Designing a nanobody against a Micromonospora flavin reductase

How can one binder suit a surface where greasy leucine, methionine and proline side chains lie among charged arginines and aspartates? That is the problem posed by this site on a flavin reductase from Micromonospora. Covering nonpolar groups is generally favorable, but polar groups that lose their water need new partners.

Target sequence: MISHQLGQPPDGPTPDRPRPYPLHATPHTPLRPMWCCRACGRPWPCPMARLLLKTEYEDNQIGLAIYLCGLFYEATRDLYRLNPDDAPAPADMFARFVAWGPHRRPIIRG

Starting nanobody: QVQLQESGGGLVQPGGSLRLSCAASGFTIKSVMMSWVRQAPGEGREWVSSINPRDGTTYYADSVKGRFTIARDNVKNTLYLLMDSLKSDDTAVYYCAKHGKIYPNVYAISYWGQGTQVTVSS

In silico complex, binder last:
Amino acid sequence: MISHQLGQPPDGPTPDRPRPYPLHATPHTPLRPMWCCRACGRPWPCPMARLLLKTEYEDNQIGLAIYLCGLFYEATRDLYRLNPDDAPAPADMFARFVAWGPHRRPIIRG
Amino acid sequence: QVQLQESGGGLVQPGGSLRLSCAASGFTIKSVMMSWVRQAPGEGREWVSSINPRDGTTYYADSVKGRFTIARDNVKNTLYLLMDSLKSDDTAVYYCAKHGKIYPNVYAISYWGQGTQVTVSS
Repeated sequence: MISHQLGQPPDGPTPDRPRPYPLHATPHTPLRPMWCCRACGRPWPCPMARLLLKTEYEDNQIGLAIYLCGLFYEATRDLYRLNPDDAPAPADMFARFVAWGPHRRPIIRG
Repeated sequence: QVQLQESGGGLVQPGGSLRLSCAASGFTIKSVMMSWVRQAPGEGREWVSSINPRDGTTYYADSVKGRFTIARDNVKNTLYLLMDSLKSDDTAVYYCAKHGKIYPNVYAISYWGQGTQVTVSS
């Protein structure tokens, strides 16, 4: 059971407010500044990170979009500093960090 | 066959120094981004330092800047981490990591070393 702080509404994860996770597991969070997954080493967001984020934000698509756009900005800056000659293209970064996450509810036919 | 072998860890007093080594085989360390990553007990992995393959530019986590130095010897195909002014917070298993570059600016860790323990205790 995940505990929330009293007196503040719970927010989704942010770069400076990591989500709670079990002490026995390596979380699927970014290893900055390379933006590899801490758990599996794949490019972050890895498939598990995407699944976990979509599950956590199922009822808050605007919150997910805001969170992922923040990560998009931070990752772009980190990757540029690591290798300025290979500056990330904004469209590729948007596809990697943002486009997979927020979505409209499915249309249900009777 | 890619192999990474770390060595040089040990027990040291606060303020002490250590040099970690990572002998690489199966690839040329100059050709890829190489990093040191550490993991304290019960914690996630934390990036420490990296060296850019093209120009050798070095990068450091804020927590180690001015105290740690990453270097490579391309003849011996070996990566080093020189650690000075060690603190108890530096206690961790230190891993040498080889990055694979899938696309421009897309990195993955393709191999880890076995790790070497650094313990800083009074």

Every structure and effect reported here comes from a computer model of the interface, not from measurement. Numbering runs sequentially along each chain rather than following an antibody scheme, and residues belong to the nanobody unless marked as the target's. Each mutant is compared with the parent sequence, the best design up to that point.

1. What happens with glycine in place of Asn105 and arginine in place of Ala108, both in the third binding loop, CDR3? Predicted binding is stronger, and both mutations are kept. Asn105 lies against target Leu79 and Asp86 and hydrogen-bonds to the latter's backbone; glycine uses its own backbone to bond with target Asp86 and Arg96. Arg108 only grazes the surface, whereas alanine rests on target Arg42 and Pro43. The backbone bonds may explain the gain, but the two effects cannot be separated.

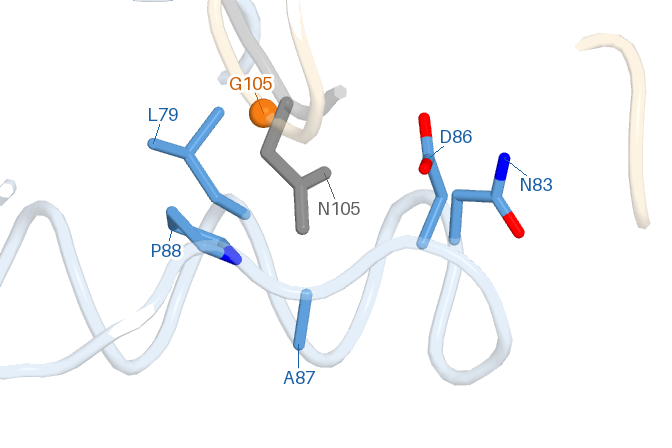
Glycine in place of Asn105 near target Leu79 and Asp86, with the old side chain gray, the new residue orange and the target blue. Throughout, dashed lines are the polar contacts of just the one model drawn; the text counts only contacts that most of the models share.

2. What of valine in place of Ile29 in CDR1, with glycine in place of Tyr103 in CDR3? The pair is expected to help and joins the parent sequence. Neither old residue has a lasting target contact, and of the new ones only Gly103 brushes target Asp86. Elsewhere Arg54 settles against target Asn83 while Lys101 loses its packing against target Asp86, so the benefit may be indirect.

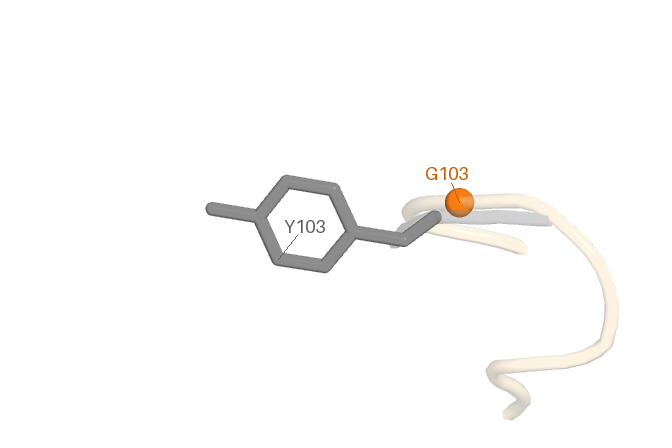
Glycine in place of Tyr103, with no target residue close enough to draw.

3. How does a mutant fare with methionine in place of Arg54, alanine in place of His99 and glutamine in place of Arg108? Predicted binding is weaker, so the parent sequence stands. CDR2 loses the salt bridge from Arg54 to target Asp85, and in CDR3 alanine scarcely reaches target Met34, which histidine covers. Either loss could matter as the nanobody shifts; position 108 stays in light contact.

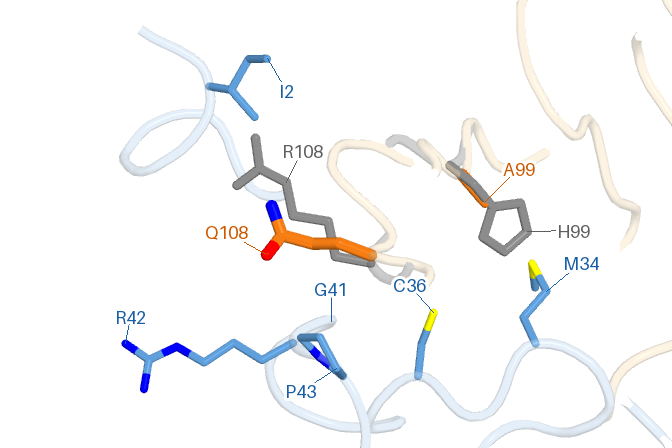
Glutamine in place of Arg108 and alanine in place of His99 near target Met34 and Pro43, with the old binder laid onto the new pose.

4. What follows from phenylalanine in place of Ile102 and aspartate in place of Ile109? This CDR3 pair is predicted to be strongly deleterious and is dropped. The mutant cannot be placed reliably on the target. In the parent sequence, Ile102 meets target Pro43, while Ile109 nestles against target Cys36 and Gly41 and shares a backbone hydrogen bond with the latter. Burying a carboxylate there is plausibly costly.

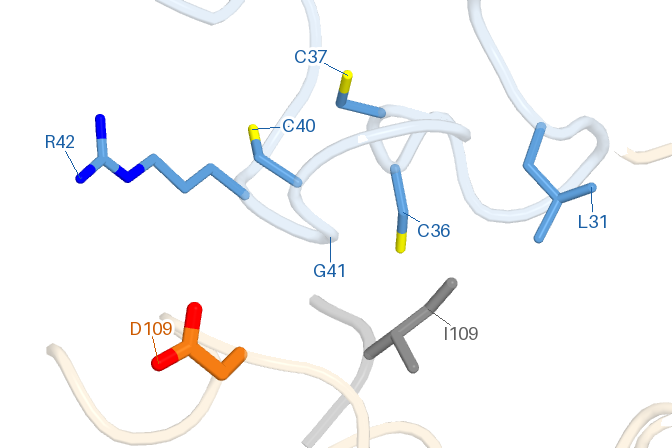
Aspartate in place of Ile109 near target Cys36 and Gly41, with the mutant laid onto the earlier pose.

5. What about tryptophan in place of Arg54 and tyrosine in place of Gly105? Predicted binding is far weaker, and neither is kept. No dependable complex emerges, but tryptophan cannot replace the salt bridge to target Asp85, and tyrosine may crowd the backbone's approach to target Asp86 and Arg96.

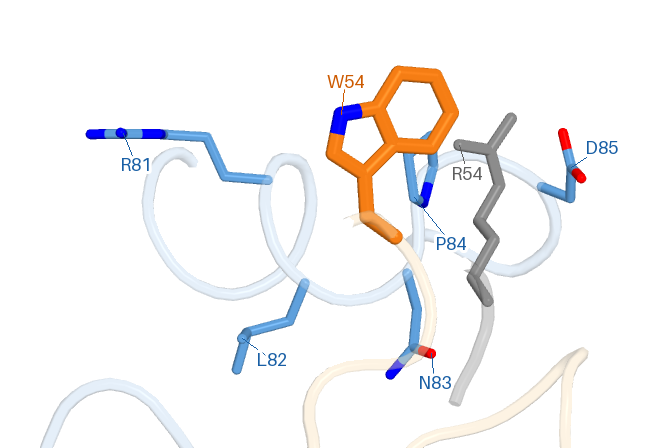
Tryptophan in place of Arg54 near target Asn83, Pro84 and Asp85.

6. What if asparagine returns in place of Gly105 and alanine in place of Arg108? The reversal is expected to hurt greatly and is discarded. With the binding geometry now uncertain, disturbed backbone bonds to target Asp86 and Arg96 are only a possible cause. The starting design accommodates both residues, so the intervening mutations at 29 and 103 may have changed what the loop tolerates.

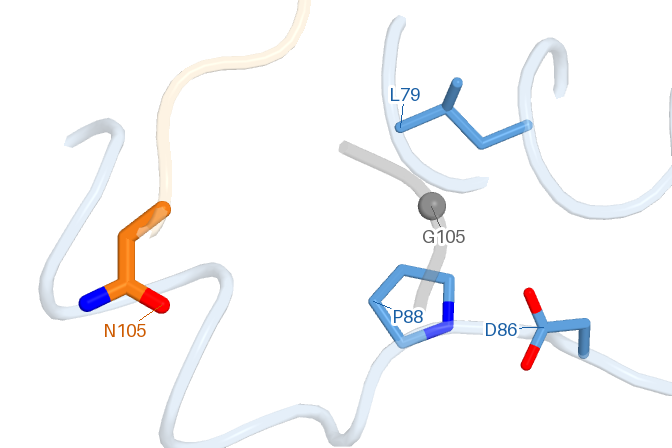
Asparagine in place of Gly105 near target Leu79, Asp86 and Pro88, overlaid on the earlier pose.

7. What is the effect of threonine in place of Tyr107 and methionine in place of Ile109? Predicted binding is much weaker, leaving the parent sequence unchanged. The Tyr107 ring spans target Met34, Leu79 and Leu82, a nonpolar patch probably too wide for threonine. Methionine may also fit target Cys36 less well than branched isoleucine, though there is no trustworthy structure to check.

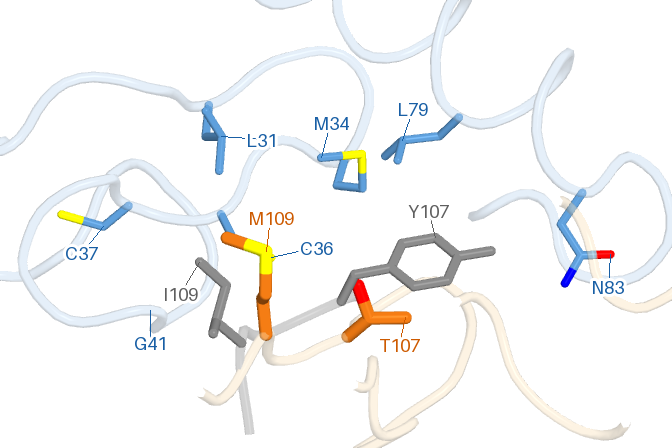
Threonine in place of Tyr107 and methionine in place of Ile109 near target Met34, Cys36 and Leu79.

8. What comes of arginine in place of Lys30, serine in place of Thr57, phenylalanine in place of His99 and leucine in place of Ile102? Together they are predicted to be beneficial, and all four carry forward. Phe99 reaches target Cys36 as well as Met34, Leu102 stays on target Pro43, and positions 30 and 57 make no lasting contact. The nanobody shifts, trading several contacts elsewhere. Fuller nonpolar coverage at 99 is a reasonable explanation, although no mutation is tested alone.

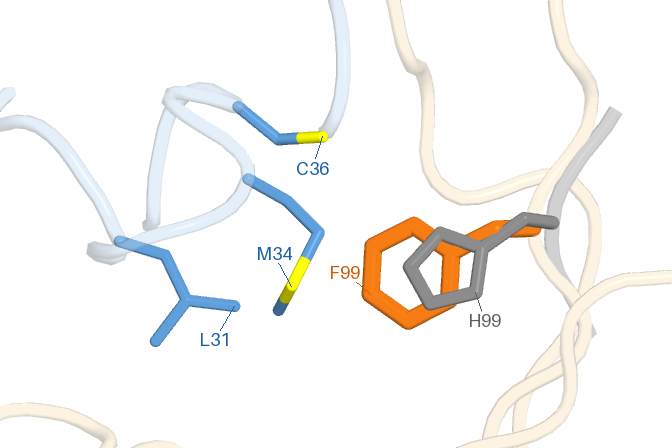
Phenylalanine in place of His99 near target Leu31, Met34 and Cys36, with the old binder laid onto the new pose.

9. How does CDR3 respond to valine in place of Tyr107, histidine in place of Ile109, phenylalanine in place of Ser110 and arginine in place of Tyr111? The set is expected to hurt badly and is rejected. The nanobody docks differently: Val107 lies by target Pro43 and Arg96, His109 loses isoleucine's contacts, and position 111 stays uninvolved. Phe110 now covers target Met34, Cys36 and Pro43, apparently without compensating.

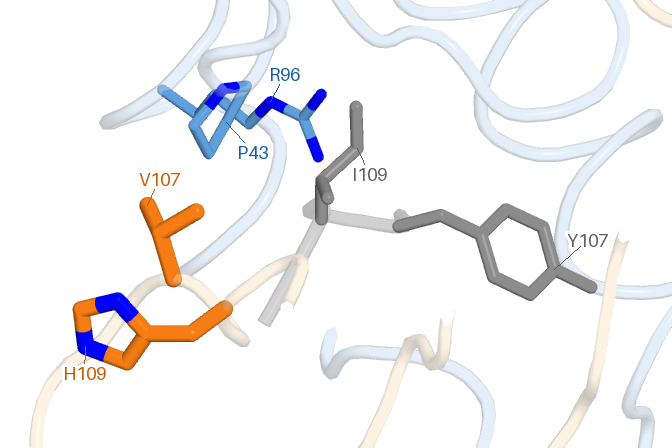
Valine in place of Tyr107 and histidine in place of Ile109, with target Pro43 and Arg96 and the old binder laid onto the new pose.

10. What do alanine in place of Lys101 and histidine in place of Ser110 do? They weaken predicted binding and are not retained. Alanine gives up lysine's packing and salt bridge with target Asp86, while His110, like serine, finds no stable partner. The lost charge pair is the likelier cause, though the nanobody also shifts.

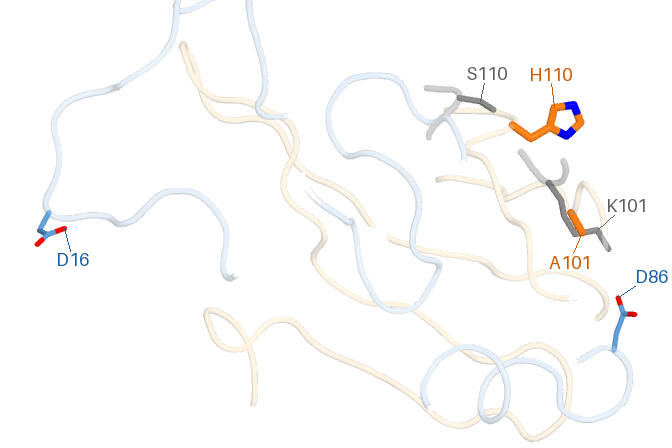
Alanine in place of Lys101 and histidine in place of Ser110, with target Asp16 and Asp86.

11. What results from tyrosine in place of Pro104 and arginine in place of Ile109? The pair is predicted to be highly deleterious and is set aside. Pro104 only skims target Asp86 through Pro88 but may shape the loop, and a long, charged arginine seems ill suited to isoleucine's seat on target Cys36. Both ideas are tentative, since the mutant has no well-defined placement.

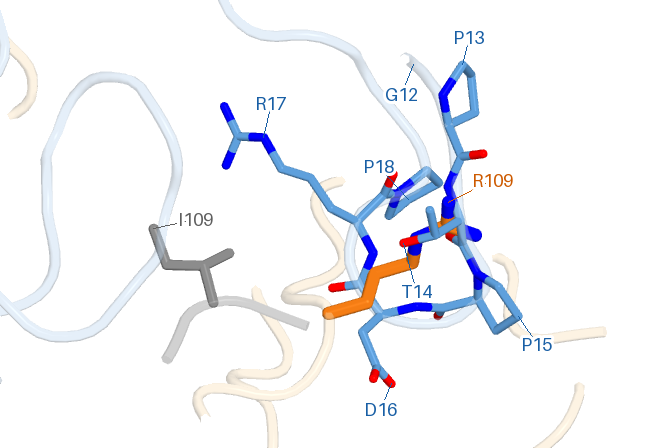
Arginine in place of Ile109, overlaid on the earlier pose, with target Gly12 through Pro18.

12. How about leucine in place of Asn52 and alanine in place of Ser110? Predicted binding is weaker, and the parent sequence stays. Position 52 exchanges a glancing contact with target Asn83 for one with target Leu82, and position 110 remains free. Framework Val37 loses contact with target Leu31, but these small changes do not clearly explain the result.

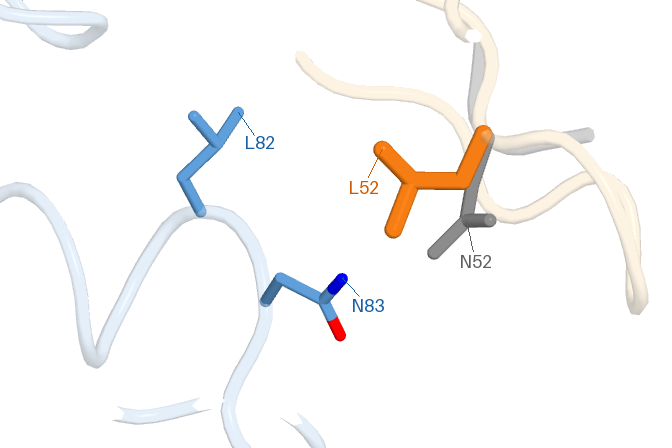
Leucine in place of Asn52 beside target Leu82 and Asn83.

13. What happens with valine in place of Tyr59, leucine in place of Phe99 and glutamine in place of Ser110? Predicted binding is far stronger, and all three enter the parent sequence. Val59 in CDR2 still touches target Leu82, without tyrosine's hydrogen bond; Leu99 keeps target Met34 but not Cys36; Gln110 has no regular partner. As the nanobody shifts, Asn52 bonds to the backbone of target Leu82 and meets target Asn83. Smaller side chains may allow better seating, outweighing a lost bond from Arg45 to target Arg38 and the approach of Asp55 to the like-charged target Asp85.

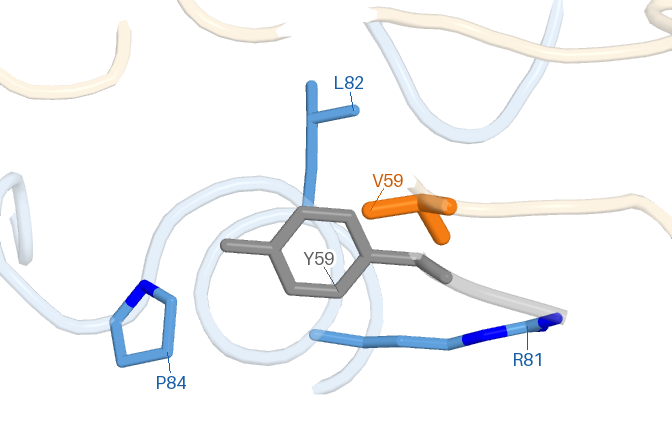
Valine in place of Tyr59 near target Arg81, Leu82 and Pro84.

14. What of isoleucine in place of Ser35, glutamate in place of Leu99 and proline in place of Gly105? These are expected to hurt severely and are dropped. No reliable complex is modelled. Ser35 has no lasting target contact to lose, but glutamate would bring charge to the nonpolar target Met34, and proline lacks the backbone NH that glycine can offer target Asp86.

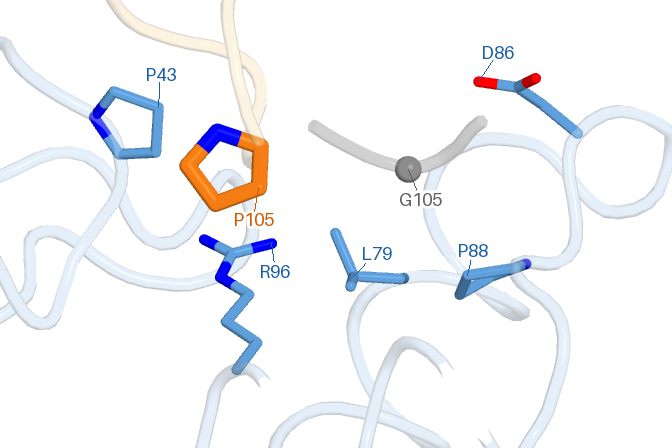
Proline in place of Gly105 near target Asp86 and Arg96, with the mutant laid onto the earlier pose.

15. What follows from glycine in place of Arg54 and asparagine in place of Gly105? The combination is predicted to be deleterious and is not adopted. Asn105 retains backbone bonds to target Asp86 and Arg96 and adds contact with target Leu79 and Pro88. However, the salt bridge to target Asp85 disappears, and in the shifted complex Tyr107 loses target Met34 and its hydrogen bond to target Asp86. These losses seem to outweigh the added packing.

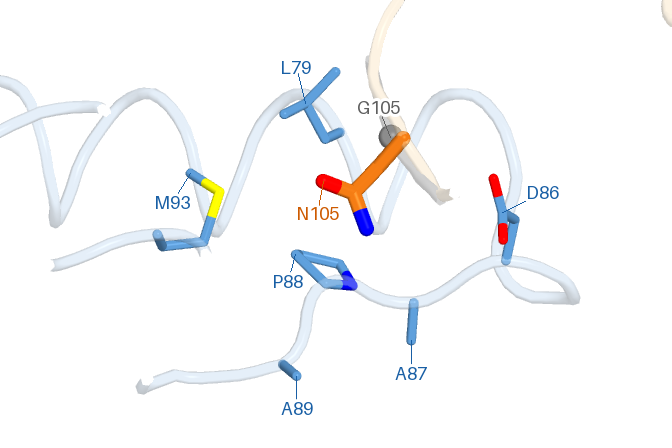
Asparagine in place of Gly105 among target Leu79, Asp86 and Pro88.

16. How does the nanobody take lysine in place of Asn52 and tyrosine in place of Val59? Predicted binding is weaker, so neither stays. Lysine loses asparagine's bond to the backbone of target Leu82, while tyrosine, like valine, rests against that residue. The nanobody shifts and Tyr107 no longer bonds to target Asp86. Regained framework contacts with target Leu31 and Arg38 apparently fall short of compensating.

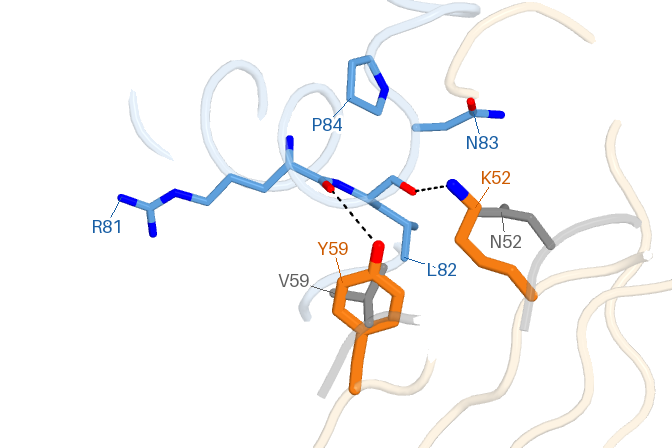
Lysine in place of Asn52 and tyrosine in place of Val59 beside target Arg81 through Pro84.

17. What is the effect of threonine in place of Pro104, histidine in place of Gly105 and methionine in place of Tyr107? Predicted binding is far weaker, and the mutant is discarded. His105 hydrogen-bonds to target Asp86 but lacks glycine's bond to target Arg96, and Thr104 loses proline's light contacts. Met107 merely grazes target Leu79 and Leu82 and leaves target Met34. Asn52, Val59 and Lys101 also lose packing, suggesting a wider loosening.

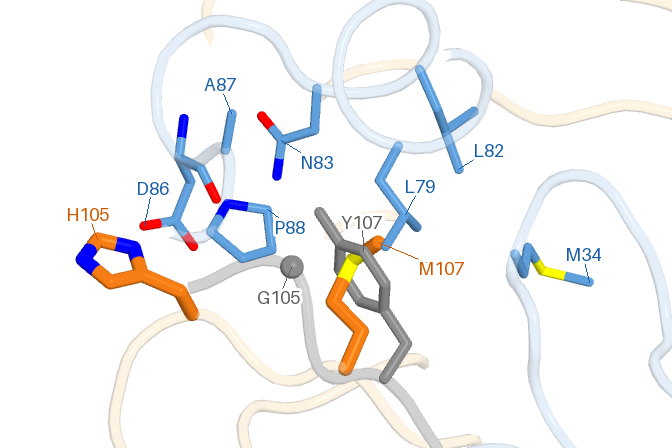
Methionine in place of Tyr107 and histidine in place of Gly105 near target Met34, Leu79, Leu82 and Asp86.

The best design overall is mutant 13, with a confidently modelled interface and far stronger predicted binding than the start. It carries Val29, Arg30, Ser57, Val59, Leu99, Leu102, Gly103, Gly105, Arg108 and Gln110.

Final sequence: QVQLQESGGGLVQPGGSLRLSCAASGFTVRSVMMSWVRQAPGEGREWVSSINPRDGSTVYADSVKGRFTIARDNVKNTLYLLMDSLKSDDTAVYYCAKLGKLGPGVYRIQYWGQGTQVTVSS

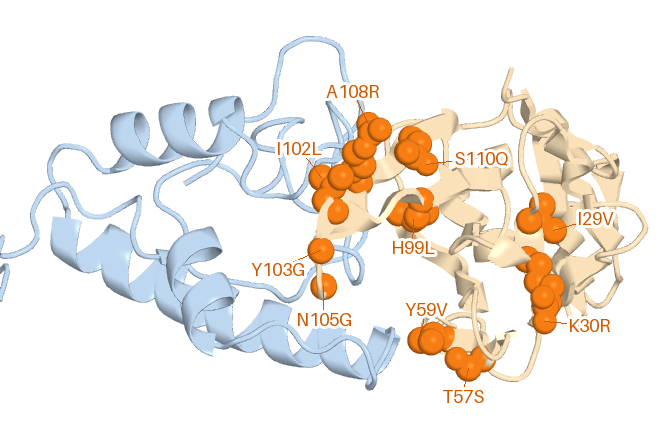
The whole final complex, with the target pale blue, the binder pale orange and side chains that differ from the start as orange spheres.

What, then, does this target want? Because the mutations come in groups, single-position preferences are inferences. The predictions favor a nonpolar center built from CDR3: tyrosine at 107 across target Met34, Leu79 and Leu82, isoleucine at 109 against target Cys36 and Gly41, leucine at 99 on target Met34, and aliphatic residues at 102 and 106 on target Pro43. A compact valine at 59 and framework Val37 and Trp47 extend that cover.

Around this center, they favor positive side chains at 54 and 101 for target Asp85 and Asp86, asparagine at 52 for the backbone of target Leu82, and glycine at 105, whose backbone bonds to target Asp86 and Arg96. They disfavor charge at 99 or 109, losing the ring at 107, putting a bulky residue or proline at 105, and removing either salt bridge.